Engineer: The surface our binder covers is a mostly helical stretch of Intraflagellar transport protein 122 homolog, where hydrophobic side chains lie among charged ones. The binder is a 74-residue minibinder that meets it with two helices.

The target sequence is MSSVEVPQSAPMYQYLEKKLFKQAYDVACLGVTDQDWAALAHEAMEGLDFDTAKKAFIRVRELRYLELLHSIEERRRRGETDNHLFLADFYAYQGKFGEAAKLYKRAGQEGKAMNMYTDLRMFEYAKVII

The starting binder is SPLSPAERRRLRREERRLFRQYQPLSRRLRRLERELARDPGSPRTRAQIRRTEAEMRRVDAQFFAVVDILEASQ

Analyst: Every structure and binding effect discussed here is computed rather than measured.

Engineer: Binder F64, on helix 2, rests against target R61, L63 and L66. Is it correct that the F64H mutant outperforms the starting design?

Analyst: Incorrect; it is predicted to underperform badly, and it has no reliable docked position. Histidine is smaller and more polar, so it probably covers those leucines poorly. The starting design remains the current lead.

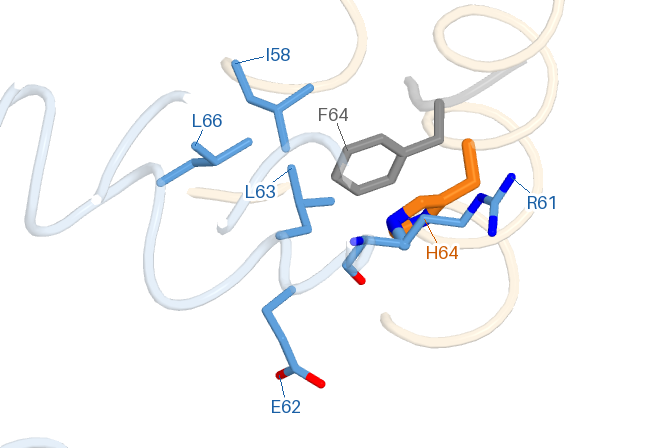
F64H beside target R61, L63 and L66, with the old side chain gray, the new one orange and target residues blue. The close-ups each come from a single predicted structure, whose polar contacts are dashed; a bond that most other predictions lack is treated as absent in the text.

Engineer: Neighbouring binder F63 also touches target L63 and L66. Is F63D bad news for binding?

Analyst: Yes, very bad news in the predictions, so F63 stays. No convincing binding arrangement emerges, likely because burying a charge against leucines is costly.

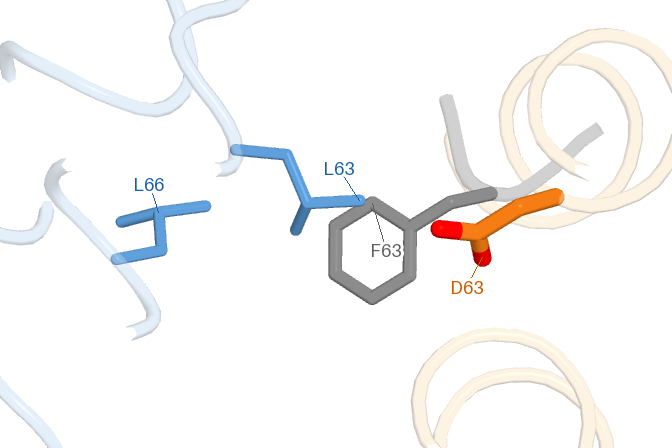
F63D overlaid on the earlier pose, with target L63 and L66.

Engineer: Binder A37, on helix 1, touches target M122. True or false: A37F would outperform the current lead.

Analyst: False, the two are expected to tie. The ring finds no lasting target contact, so its bulk apparently adds nothing. Alanine stays.

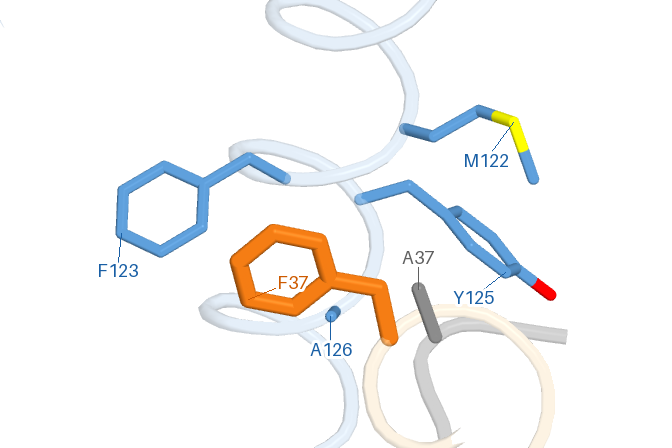
A37F near target M122, F123, Y125 and A126.

Engineer: Binder P24, in helix 1, makes no consistent target contact. Will P24T let the binder engage more strongly?

Analyst: Yes, more strongly by prediction, and this becomes the current lead. Threonine has no stable contact either, but binder Y22 now reaches target E67. Proline disrupts helical hydrogen bonding, so replacing it may let the helix settle better.

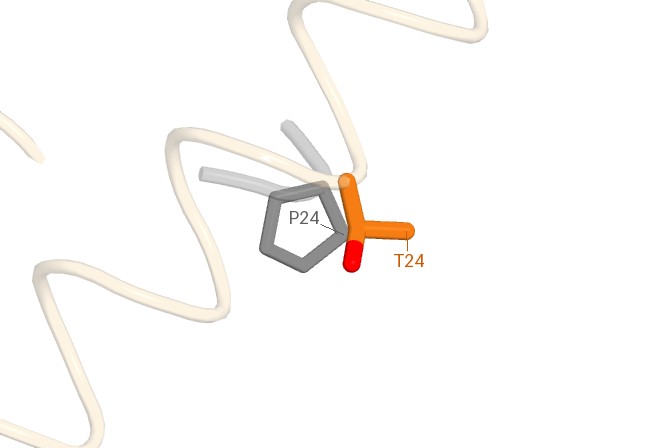
P24T, with no target residue close enough to draw.

Engineer: Binder E33, on helix 1, has no stable target partner, while F63 meets target L63 and L66. Do E33D and F63L together make a weaker binder?

Analyst: Yes, far weaker as modelled, with no dependable placement, and both are dropped. I suspect the loss of the aromatic ring, since leucine covers less surface, but the mutations aren't separated.

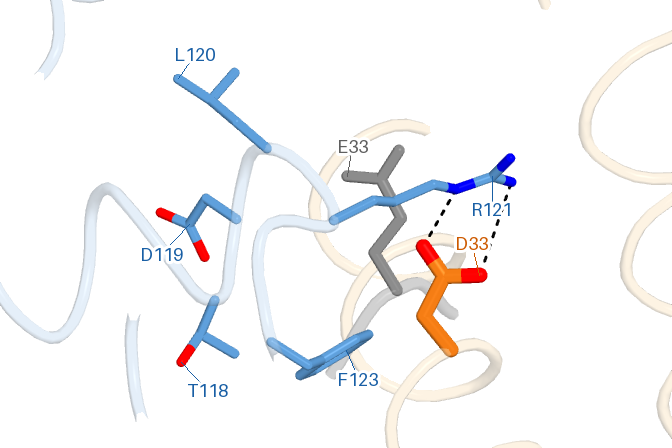
E33D near target D119, R121 and F123.

Engineer: Binder D60, on helix 2, lies against target L63 and hydrogen-bonds to its backbone. Say what D60Q does to the interaction.

Analyst: It tightens the predicted interaction and joins the current lead. Glutamine keeps those contacts and adds a hydrogen bond to the backbone of target R61. Its extra length may let it fit this stretch more comfortably.

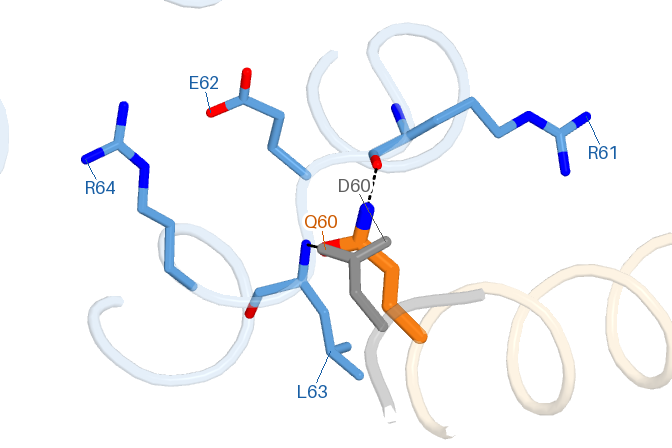
D60Q beside target R61, E62, L63 and R64.

Engineer: Binder A37 now only grazes target M122. Is it correct that A37Y outperforms the current lead?

Analyst: Incorrect; computed performance is on par, and the lead is unchanged. Tyrosine does settle against target M122, but that alone seems insufficient.

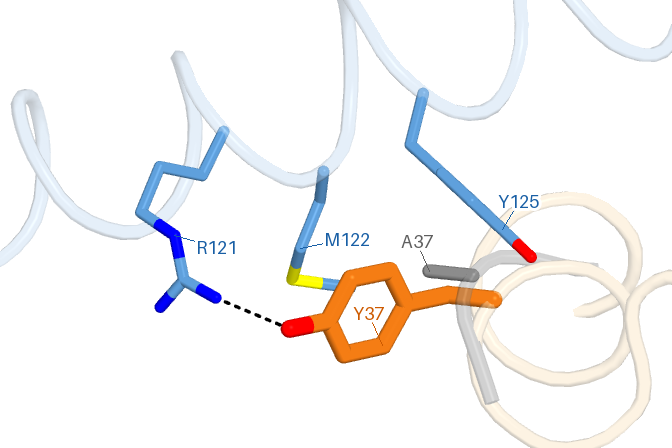
A37Y with target R121, M122 and Y125, the old binder overlaid on the new pose.

Engineer: Binder Y22, on helix 1, contacts target L63, R64 and E67. Is Y22I bad news for binding?

Analyst: Yes, the predicted loss is large, so Y22 stays. The mutant's position on the target is uncertain. Short, branched isoleucine probably cannot span those residues as the tyrosine ring does.

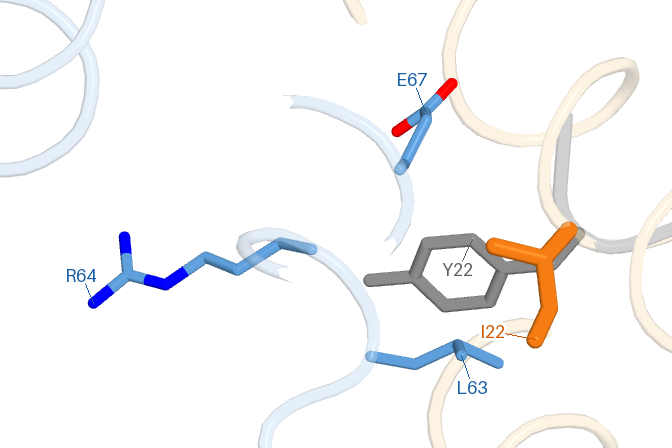
Y22I overlaid on the earlier pose, with target L63, R64 and E67.

Engineer: Binder E33 still lacks a regular partner, and A37 just brushes target M122. True or false: E33G with A37Y would outperform the current lead.

Analyst: True, it is predicted to, and both are carried forward. Binder Y37 lies against target M122 and Y125, and G33 skims target F123. Binder L29 also gains contact with F123, and binder R34 forms a salt bridge with target D119. Since A37Y alone ties, E33G appears to matter, by itself or with the tyrosine. Removing the glutamate side chain may let the helix approach more closely.

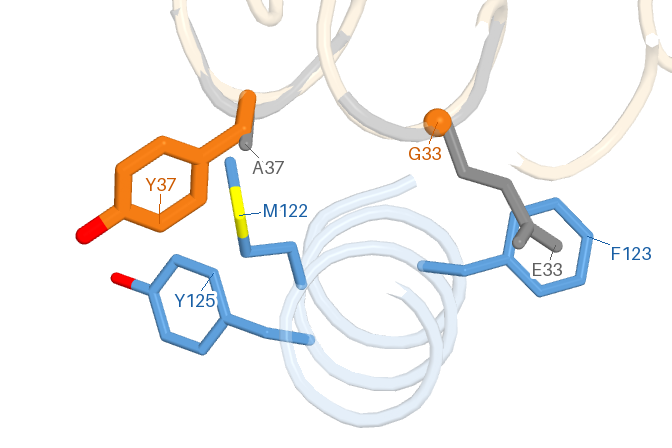
A37Y and E33G with target M122, F123 and Y125, the old binder overlaid on the new pose.

Engineer: Binder F64 now nestles among target I58, R61, E62, L63 and L66. Will F64P let the binder engage more strongly?

Analyst: No, far less strongly in the predictions, so it is discarded. Proline only grazes target I58, and the binder shifts, gaining contacts with target I130 while binder F19 loses target L63 and Y22 loses target E67. Proline likely both leaves the ring's space empty and distorts helix 2.

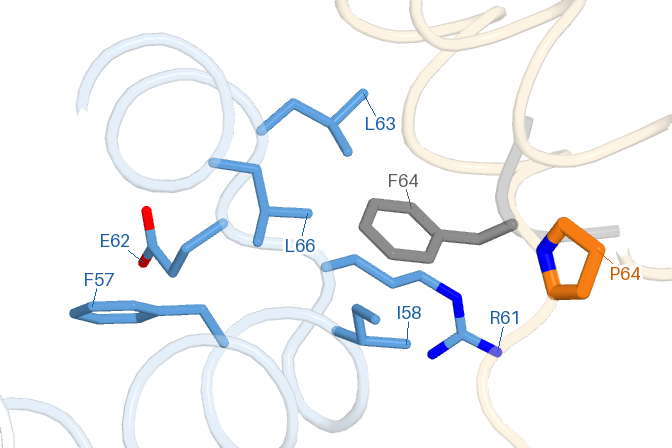
F64P among target I58, R61, L63 and L66.

Engineer: Binder E71, late in helix 2, forms a salt bridge with target R59. Does E71D make a weaker binder?

Analyst: No, predicted binding is essentially unchanged, and E71 stays. The shorter aspartate loses the bridge, which suggests that it contributes little, as is common for charge pairs exposed to water.

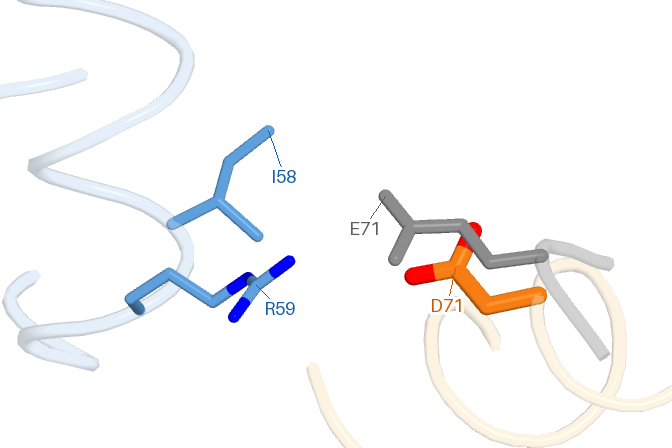
E71D near target I58 and R59.

Engineer: Binder Q23, on helix 1, touches target E67. Say what Q23R does to the interaction.

Analyst: Nothing notable; the modelled interaction holds, and Q23 stays. Arginine keeps that contact, hydrogen-bonds to target H70 and forms a salt bridge with target E74. The cost of immobilizing and dehydrating a long, charged side chain may cancel those gains.

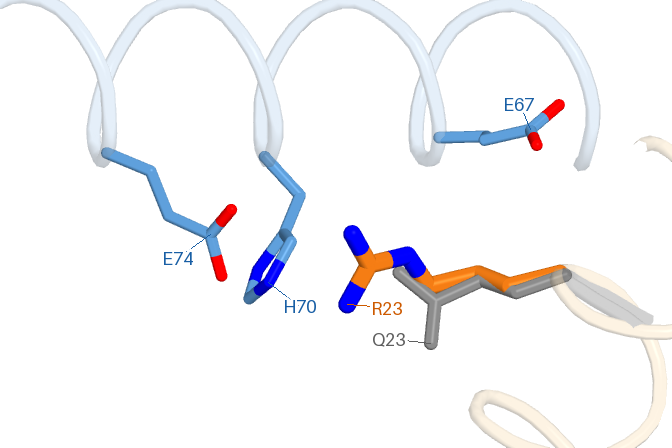
Q23R with target E67, H70 and E74.

Engineer: Binder L29, on helix 1, leans on target F123. Is it correct that L29V outperforms the current lead?

Analyst: Incorrect; expected performance is on par, so L29 remains. Valine still meets F123. Binder I49 and R50 pick up target I130, while I49 loses target F123 and binder Y37 loses target Y125. Either hydrophobic side chain seems adequate.

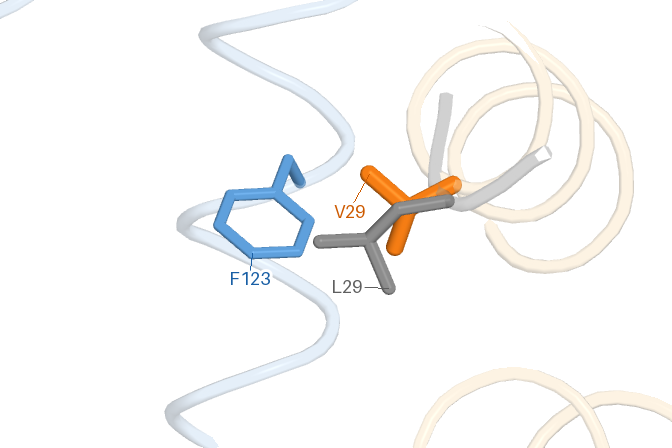
L29V beside target F123.

Engineer: Binder Q60 touches target L63 and hydrogen-bonds to the backbones of R61 and L63. Is Q60E bad news?

Analyst: No, neither good nor bad by prediction, and Q60 is retained. Glutamate keeps the L63 contacts but loses the bond to R61. That suggests glutamine's advantage over aspartate comes more from length than from the extra bond or the missing charge.

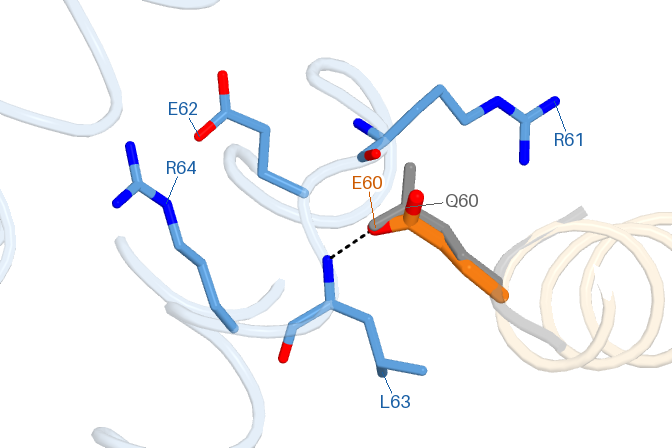
Q60E beside target R61, E62, L63 and R64.

Engineer: Back to binder F64, which covers target I58, R61, E62, L63 and L66. True or false: F64E would outperform the current lead.

Analyst: False, it is predicted to underperform by a wide margin and is dropped. Glutamate touches only target R61. New salt bridges form elsewhere, but binder Q60 loses its bond to target L63, and binder Y22 loses target E67. A charge apparently cannot replace the ring's hydrophobic cover, even beside an arginine.

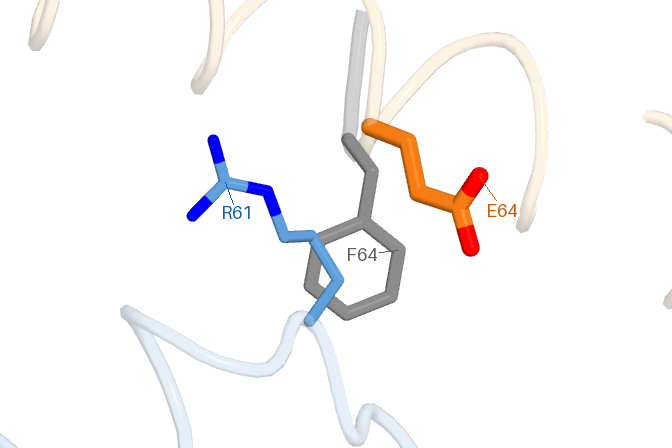
F64E with target R61, the old binder overlaid on the new pose.

Engineer: On helix 1, binder F19 contacts target L63, L66, E67 and H70, and binder Y37 contacts target M122 and Y125. Will F19I with Y37E let the binder engage more strongly?

Analyst: No, less strongly as computed, so neither is kept. Binder I19 loses both leucines, while E37 keeps target M122, loses Y125 and pairs with target R121. The binder shifts, and its S26 loses a hydrogen bond to target E67. Uncovering the leucines is a plausible cause, but either mutation could be responsible.

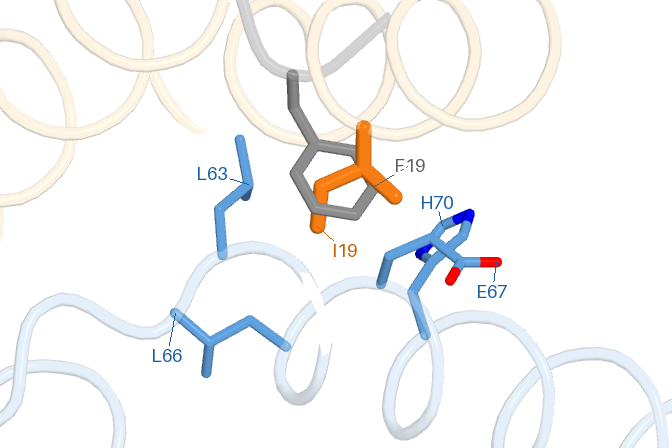
F19I with target L63, L66, E67 and H70.

Engineer: Which design comes out best overall?

Analyst: The one carrying P24T, E33G, A37Y and D60Q. It is predicted to bind far better than the start, with a confidently modelled interface.

Its sequence is SPLSPAERRRLRREERRLFRQYQTLSRRLRRLGRELYRDPGSPRTRAQIRRTEAEMRRVQAQFFAVVDILEASQ

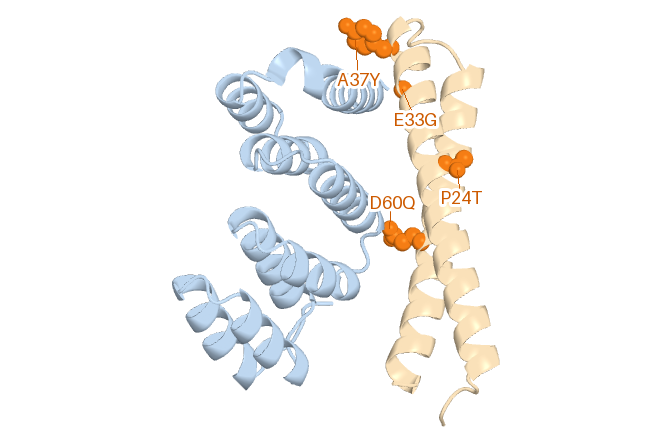
The whole final complex, target pale blue and binder pale orange, with side chains that differ from the start as orange spheres.

Engineer: What does this target want from a binder?

Analyst: The predictions favor aromatic rings over the patch around target L63 and L66. Binder F64 and Y22 are the clearest cases. F63 does not tolerate aspartate, though the case for a ring there, as at F19, rests on a double mutant. Beside this cluster, binder position 60 does better with glutamine or glutamate than with the shorter aspartate.

Around target M122, F123 and Y125, they favor binder G33 together with Y37, and accept leucine or valine at 29. Enlarging position 37 alone brings no predicted gain, and adding a salt bridge at 23 or losing one at 71 makes little difference. They argue against proline at binder helix positions 24 and 64, and above all against replacing the central rings with smaller, polar or charged side chains.